Designing an antibody Fv against a DUF1653 protein

The target is a DUF1653 domain-containing protein from Candidatus Chromulinivorax destructor.

Target sequence: MKAGDTYQHYKGGMYEIIAPVAHHSEDLSEMVVYKALYHAPGFGDNSVWVRPRAMFKESVVIDGKNVLRFKKVGSLSNNTPFVTNVVDAYAQAYGKTK

Starting Fv, numbered sequentially along each of its heavy and light chains: VH: EVQLVESGGGLVQPGGSLRLSCAASGYDIKEHAIHWVRQAPGKGLEWVGYNDLDIGIINYNEKFKGRFTISSDKSKNTAYLQMNSLRAEDTAVYYCSREGIYYAFDYWGQGTLVTVSS VL: DIQMTQSPSSLSASVGDRVTITCRASQAISNNLAWYQQKPGKAPKLLIYSASTLHTGVPSRFSGSGSGTDFTLTISSLQPEDFATYYCQELYSLPFTFGQGTKVEIK

Predicted complex (target, then binder):
């Protein structure tokens, strides 16, 4: 799991990872910070969410089947040999385009 | 098999109160939110509100805010609609429905009739 | 609130006819639209989500199209069991709103 990876919730929603690990300042529990890639009713465009990392990665039983709560469906184009993919992902995430 | 069963409908006088139940089976209500929808006799569908136990939110159609309260009991896998200060125009069949893929309501109960009459 | 306007309010058609029902949103809703079928005395049943994706178990004679503000439900060859009222619903913003319904009667 890396920043910029895309995941799909079992209810269809698409999300981008902002931080694969964030630490809860009171108990050091690990959290994932992620951004909706759709217009979320009641929350608007590109809403930002946080949840415990273990819960993000867990499997759940949905309609009698074990499924991942969030399934990885893509990565930033950082699988190419070009290092600029990391810089471009950062610029895109923070609204700085080149 | 996913099932939703509403109960608690009946005849009530104006100004009265009624609590509806939506018992879910075949899935955990934390994983798919329950929405309340009503249909007055011979009329269309009207969204009332929902409770999402995964993210801990409740939202209402503003039309009902202050009179209707949505809650859930996870241990009973059951959602509730508390209706207060009932009026004649609240007469309807009340459905609960499950939020599925892309928010669409993929399972519905058979509904429970609420009649508000003197 | 988003207003959903269906057209027509009712129609009569024969078995085998192609039936088209339209739904117009008062603002753009992307493809965040569902179609439901409701038979008399029954709860609604999901037909289509995301404007054009057929829900599991729904016959292939049903199809949906459109995005933005204009949406269409089509029944390619009407069957006797398709006698029902059809509703569109926007799933873009709260409160979720339904069209007023289209009653399909079979002669």
């Amino acid at each position: 799991m890396k920043a910029g990876d895309t995941y799909q919730h079992y209810k269809g929603g698409m999300y981008e990872i902002i931080a694969p690990v964030a630490h809860h300042s009171e108990d050091l529990s690990e959290m994932v910070v992620y951004k909706a890639l759709y217009h979320a009713p009641g929350f608007g465009d590109n809403s930002v969410w946080v949840r415990p990392r273990a819960m993000f990665k867990e499997s759940v039983v949905i309609d009698g089947k074990n499924v991942l709560r969030f399934k990885k469906v893509g990565s930033l184009s950082n699988n190419t040999p070009f290092v600029t993919n990391v810089v471009d992902a950062y610029a895109q995430a923070y609204g700085k385009t080149k | 098999e996913v099932q939703l069963v509403e109960s608690g409908g009946g005849l009530v006088q104006p100004g009265g109160s009624l609590r509806l139940s939506c018992a879910a089976s075949g899935y955990d209500i934390k994983e798919h939110a329950i929405h309340w929808v009503r249909q007055a006799p011979g009329k269309g569908l009207e969204w009332v509100g929902y409770n999402d136990l995964d993210i801990g939110i409740i939202n209402y159609n503003e039309k009902f805010k202050g009179r209707f309260t949505i809650s859930s009991d996870k241990s009973k896998n059951t959602a509730y609609l508390q209706m207060n200060s009932l009026r004649a125009e609240d007469t309807a069949v009340y459905y609960c429905s499950r939020e599925g893929i892309y928010y669409a309501f993929d399972y519905w109960g058979q509904g429970t009739l609420v009649t508000v009459s003197s | 609130d988003i207003q959903m306007t269906q057209s027509p309010s009712s129609l009569s058609a024969s078995v085998g006819d192609r039936v088209t029902i339209t739904c117009r949103a008062s603002q753009a809703i992307s493809n965040n639209l569902a179609w439901y079928q409701q038979k008399p005395g029954k709860a609604p049943k999901l037909l289509i989500y995301s404007a054009s994706t057929l829900h599991t178990g729904v016959p292939s004679r049903f199809s949906g199209s459109g995005s933005g503000t204009d949406f269409t439900l089509t029944i390619s060859s009407l069957q006797p069991e398709d006698f029902a009222t059809y509703y569109c619903q926007e799933l873009y913003s709260l409160p979720f709103t339904f069209g007023q319904g289209t009653k399909v009667e079979i002669k």

All structures here are computational predictions, and each outcome is calculated from the modelled interface rather than measured.

Q: What does heavy I57F, in CDR-H2, do to the starting design?

A: Predicted affinity increases. Isoleucine and phenylalanine both rest against target F43, so the gain may come from the broader surface that one aromatic ring offers another. This variant becomes the baseline, the design on which further mutations are made and judged.

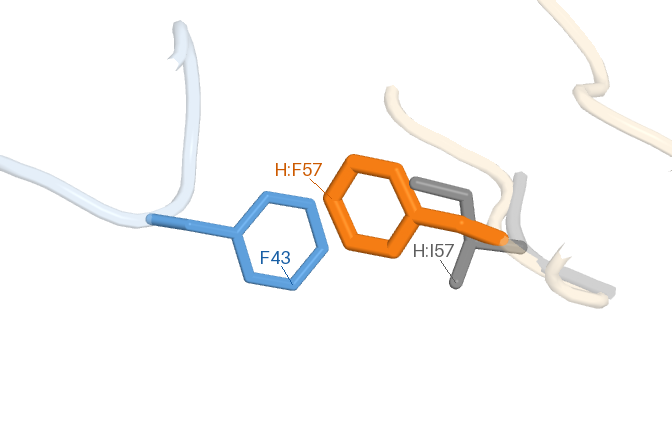
Heavy I57F beside target F43, with the old side chain in gray, the new one in orange and the target in blue. These views use one predicted model apiece and draw its polar contacts as dashes; the text goes by what most predictions agree on, which may be fewer bonds.

Q: What about heavy I55D, in the same loop?

A: Predicted affinity decreases sharply, and the baseline stays. Heavy I55 lies against target F43 and W49, whereas the variant cannot be placed reliably on the target. Aspartate probably pays a steep price for shedding water beside these aromatic rings, which offer no countercharge.

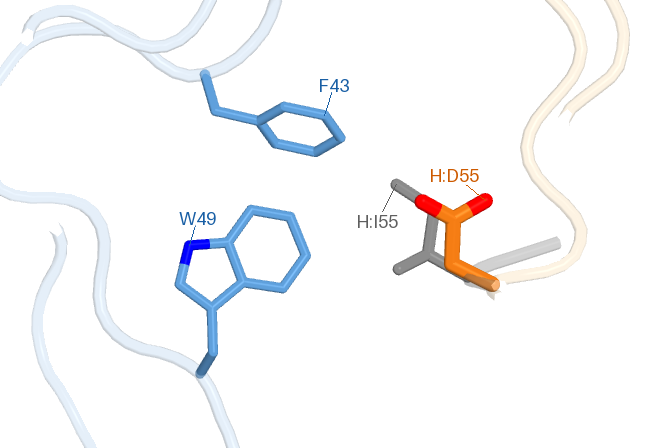
Heavy I55D overlaid on the baseline pose, with target F43 and W49.

Q: How does light Y92F, in CDR-L3, fare?

A: It brings a large decrease in predicted affinity and is dropped. The tyrosine sits against target H39 and hydrogen-bonds to it through backbone and side chain. Phenylalanine lacks only the hydroxyl, yet yields no dependable pose, suggesting that this polar group matters.

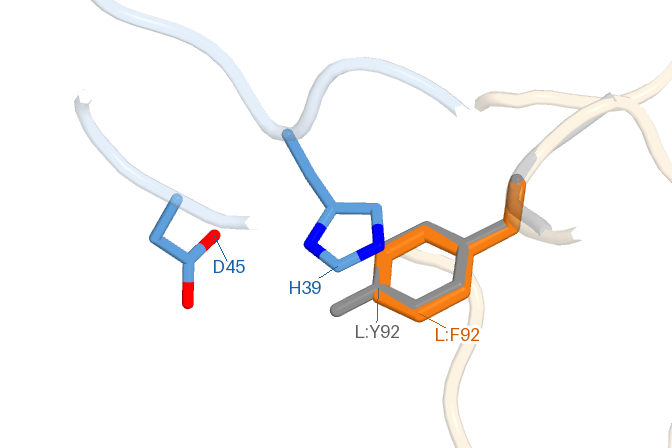
Light Y92F overlaid on the baseline pose, with target H39 and D45.

Q: What happens with heavy G100L, in CDR-H3?

A: Predicted affinity decreases greatly, so glycine stays. Heavy G100 only grazes target K11, and the variant's placement is uncertain, so contacts explain little. The loop may need glycine's small size or backbone freedom.

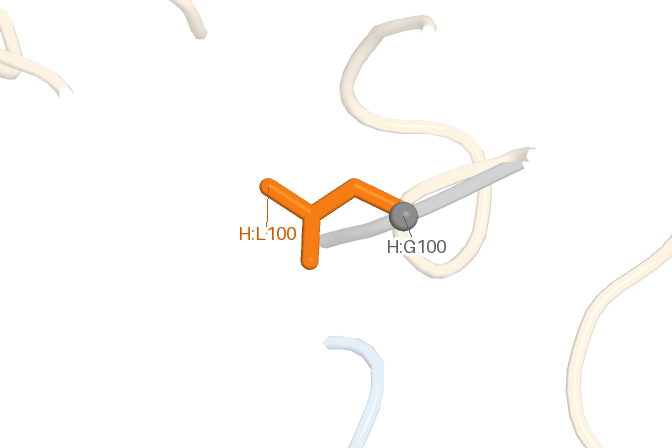
Heavy G100L overlaid on the baseline pose, with no target residue near enough to draw.

Q: And heavy E99Q, one position earlier?

A: The result is a steep decrease in predicted affinity, and glutamate is retained. Heavy E99 forms a salt bridge with target K11, while the variant has no convincing binding arrangement. Glutamine is similar in size but neutral, which points to charge as the important property.

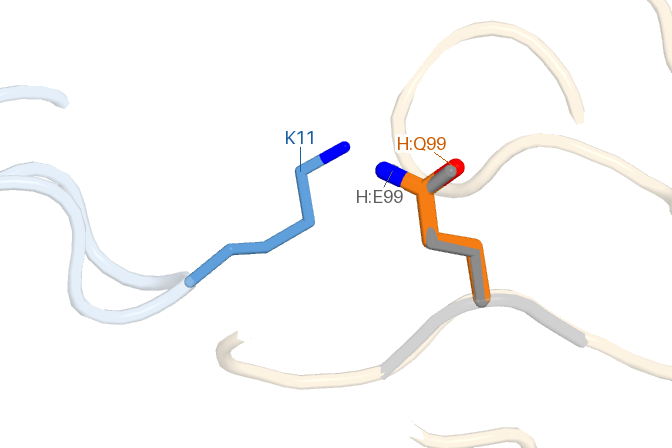
Heavy E99Q overlaid on the baseline pose, with target K11.

Q: What follows from light F96E, in CDR-L3?

A: Predicted affinity decreases markedly, and the mutation is discarded. The phenylalanine leans on target P41; with glutamate, no reliable complex emerges. Proline's nonpolar ring pairs well with aromatic faces, and a carboxylate is probably a poor substitute.

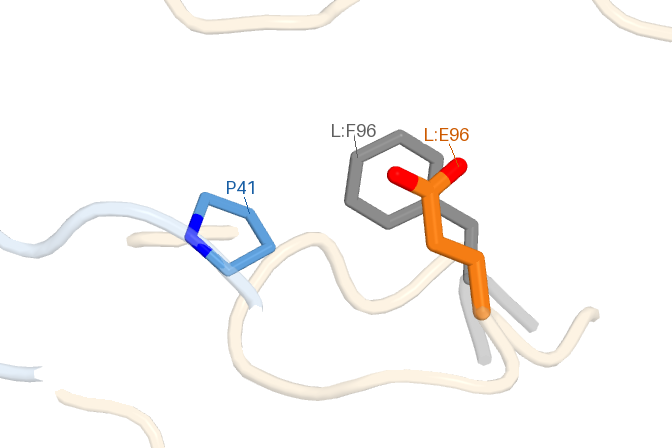
Light F96E beside target P41.

Q: What if heavy D54S in CDR-H2, heavy Y102L in CDR-H3 and light L91I in CDR-L3 come together?

A: Predicted affinity is essentially unchanged, and none is carried forward. Serine gives up the salt bridge from heavy D54 to target R51. Heavy L102 keeps the backbone hydrogen bond with target K11 and the packing against target G12, but loses tyrosine's hydrogen bonds to target Q8 and G12. Light 91 only brushes target P41 either way.

Elsewhere, heavy K30 no longer sits near the similarly charged target R69. Losses and relief may cancel, but the individual effects cannot be separated.

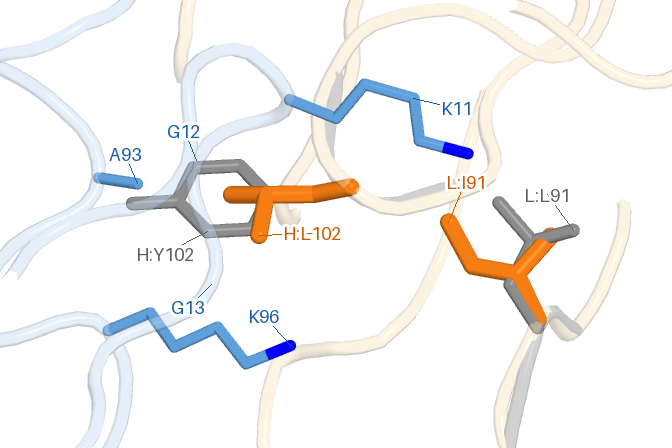
Heavy Y102L and light L91I, with the baseline overlaid on the new pose near target K11, G12 and G13.

Q: How about heavy Y102T combined with light Y92I and light L94R, across the CDR3 loops?

A: Predicted affinity decreases substantially, leaving the baseline in place. The original residues engage target Q8, K11 and G12 from the heavy chain, and target H39, P41 and G42 from the light. The variant has no trustworthy pose. Disturbing both patches may be too much, though no single mutation can be blamed.

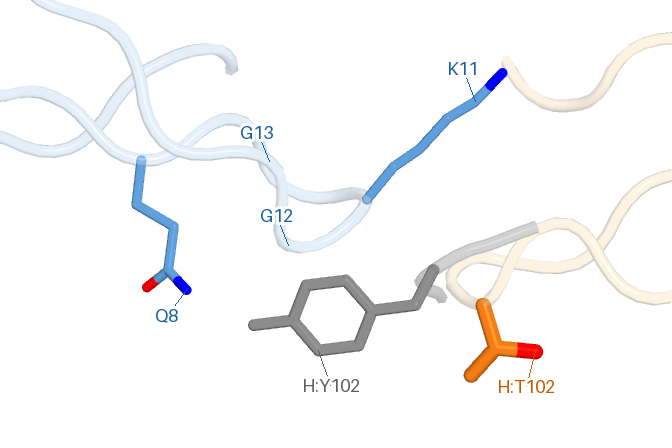
Heavy Y102T with target Q8, K11, G12 and G13.

Q: What is the effect of heavy E31L, in CDR-H1?

A: Predicted affinity increases greatly, and the mutation joins heavy I57F in the baseline. Glutamate makes a salt bridge with target R69 and a side-chain hydrogen bond to target Y10, and touches target I62. Leucine gives up those polar interactions, keeps the backbone hydrogen bond to target Y10, and nestles against target Y10, V60 and I62.

This patch appears to suit a hydrophobic side chain better than a charged one. Target R69 also finds a new partner in heavy D54 and is no longer close to the positive heavy K30, which may help.

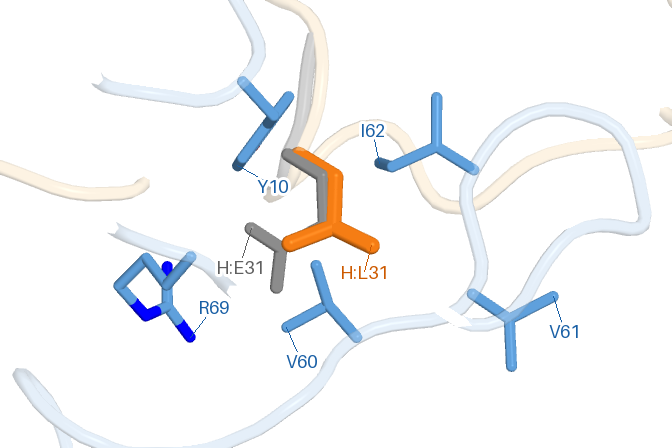
Heavy E31L among target Y10, V60, V61, I62 and R69.

Q: Where does light L94A, in CDR-L3, lead?

A: To a large decrease in predicted affinity, so leucine remains. It covers target P41 and G42, while alanine makes no lasting contact. Hydrogen bonds also rearrange: heavy Y103 gains one to target Y38 and light Y92 a backbone one to target G42, while the side-chain bonds from heavy Y102 to target Q8 and light Y92 to target H39 disappear. The gains apparently cannot offset the lost packing and bonds.

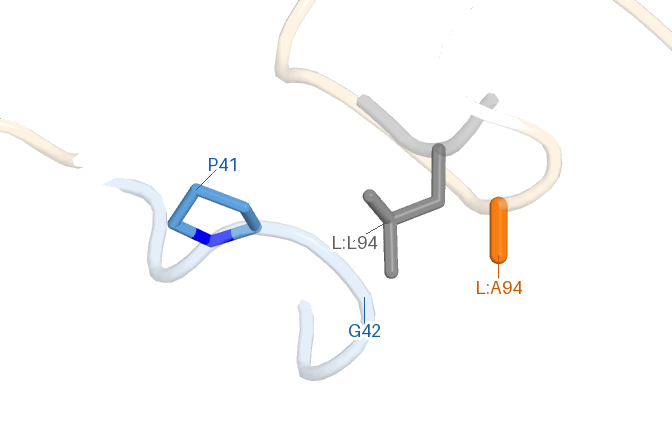
Light L94A beside target P41 and G42.

Q: What does heavy L31F do in CDR-H1?

A: Predicted affinity decreases, and the baseline keeps leucine. Phenylalanine preserves the backbone hydrogen bond to target Y10 and the packing against target Y10, V60 and I62, but the binder shifts. The bulkier, stiffer ring may fit this patch less comfortably.

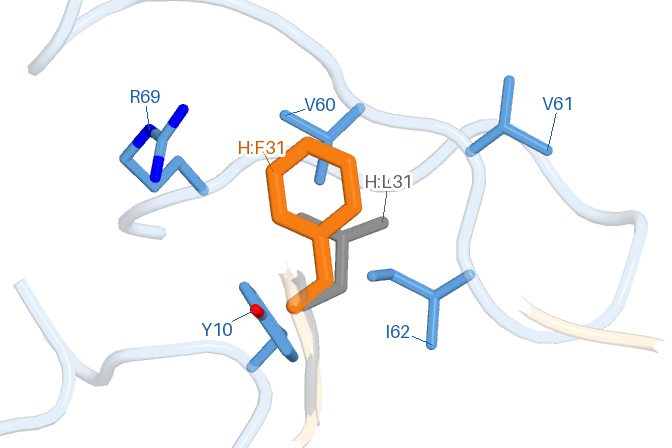
Heavy L31F, with the baseline overlaid on the new pose near target Y10, V60 and I62.

Q: How does light S30R, in CDR-L1, compare?

A: Predicted affinity holds about level, and the mutation is not adopted. Serine has no consistent target contact, whereas arginine forms a salt bridge with target D45 and both touches and hydrogen-bonds to target Y94. Meanwhile heavy Y102 loses its bond to target Q8. That loss, or the cost of immobilizing a long, well-hydrated side chain, may absorb the benefit.

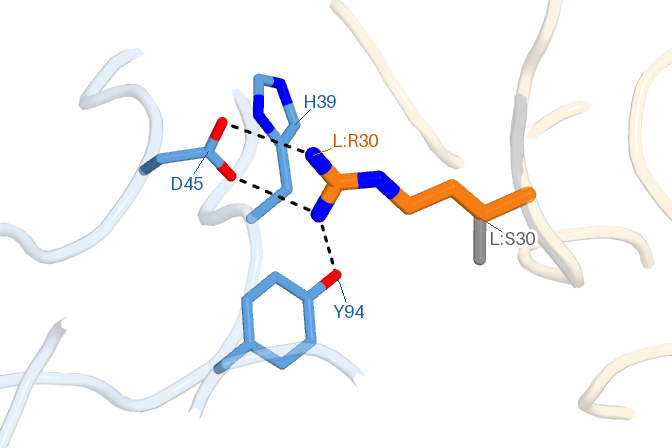
Light S30R, with the baseline overlaid on the new pose near target H39, D45 and Y94.

Q: What comes of light Y92K, in CDR-L3?

A: Predicted affinity decreases steeply, and tyrosine stays. Lysine still touches target H39 but no longer hydrogen-bonds to it. The pose moves, and heavy Y102 loses its bond to target Q8. Taken with light Y92F, this suggests that the site prefers a hydroxyl held in place by a rigid ring.

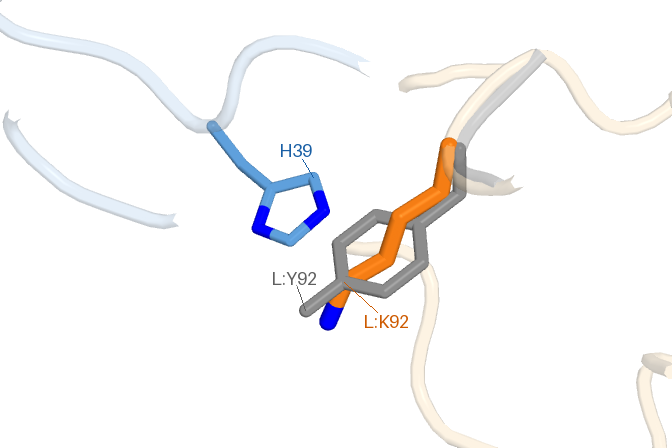
Light Y92K, with the baseline overlaid on the new pose near target H39.

Q: What about heavy R98Y, at the base of CDR-H3?

A: A large decrease in predicted affinity rules it out. Arginine forms a salt bridge with target D63, and the variant finds no well-defined position on the target. Tyrosine's lack of positive charge is the likely reason.

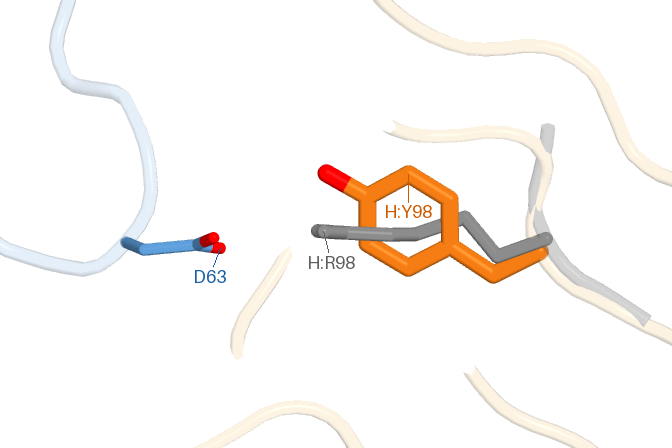
Heavy R98Y overlaid on the baseline pose, with target D63.

Q: How does the design respond to heavy H32Y, in CDR-H1?

A: Its predicted affinity decreases, so histidine is kept. Either ring lies against target Y10 and K11, but with tyrosine the binder moves, separating heavy L31 from target I62 and breaking the salt bridge between heavy R98 and target D63. The larger ring seems to keep its own contacts at its neighbours' expense.

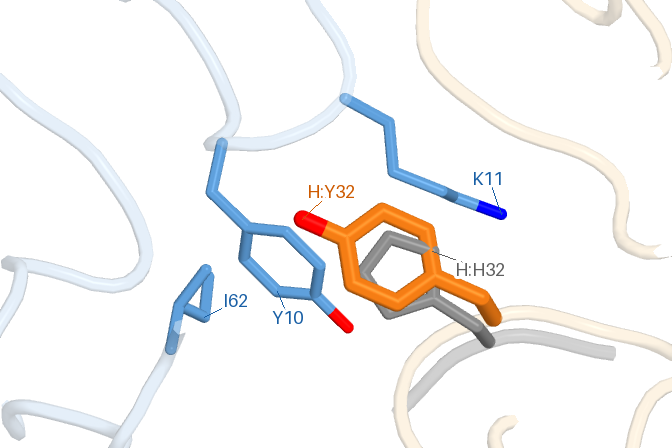
Heavy H32Y with target Y10, K11 and I62.

Q: What happens when heavy Y102F in CDR-H3 accompanies light H55Q in CDR-L2 and light L91T in CDR-L3?

A: Predicted affinity increases, and all three enter the baseline. Heavy F102 retains the backbone hydrogen bond with target K11, gives up the contacts with target Q8 and G12, and settles against target Y94. Light 55 has no stable target contact before or after, and light 91 still only skims target P41. Light Y92 loses its backbone hydrogen bond to target H39 but keeps the side-chain one. The new aromatic pairing may contribute, but the credit belongs to the combination.

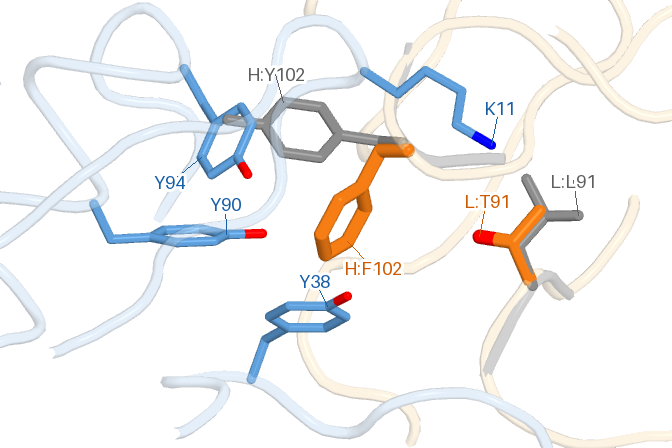
Heavy Y102F and light L91T, with the previous baseline overlaid on the new pose near target K11, Y38, Y90 and Y94.

That variant is the best overall. It carries heavy E31L, I57F and Y102F with light H55Q and L91T, has a confidently modelled interface, and shows a large increase in predicted affinity over the start.

Final sequence: VH: EVQLVESGGGLVQPGGSLRLSCAASGYDIKLHAIHWVRQAPGKGLEWVGYNDLDIGFINYNEKFKGRFTISSDKSKNTAYLQMNSLRAEDTAVYYCSREGIFYAFDYWGQGTLVTVSS VL: DIQMTQSPSSLSASVGDRVTITCRASQAISNNLAWYQQKPGKAPKLLIYSASTLQTGVPSRFSGSGSGTDFTLTISSLQPEDFATYYCQETYSLPFTFGQGTKVEIK

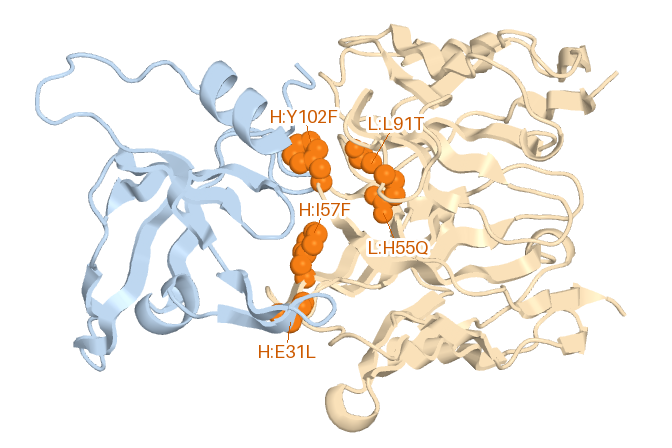
The whole final complex, with the target in pale blue, the binder in pale orange and the side chains that differ from the start as orange spheres.

For this target, the predictions favor well-fitted nonpolar side chains on its hydrophobic patches. Leucine at heavy 31 suits target Y10, V60 and I62, with histidine beside it at heavy 32. Isoleucine at heavy 55 and phenylalanine at heavy 57 cover the area around target F43, while light L94 and F96 surround target P41.

They also favor particular polar partners: a positive heavy R98 for target D63, a negative heavy E99 for target K11, and tyrosine at light 92 for target H39. Heavy D54 pairs with target R51 and R69, though its value is never tested alone. Heavy 102 holds target K11 through its backbone, a bond that tyrosine, leucine and phenylalanine all preserve.

The predictions argue against placing charges on the nonpolar patches, neutralizing heavy 98 or 99, removing the hydroxyl at light 92 and shortening light 94. They also discourage bulk beyond leucine at heavy 31, histidine at heavy 32 or glycine at heavy 100. A new contact is worth judging together with whatever shifts or is lost around it.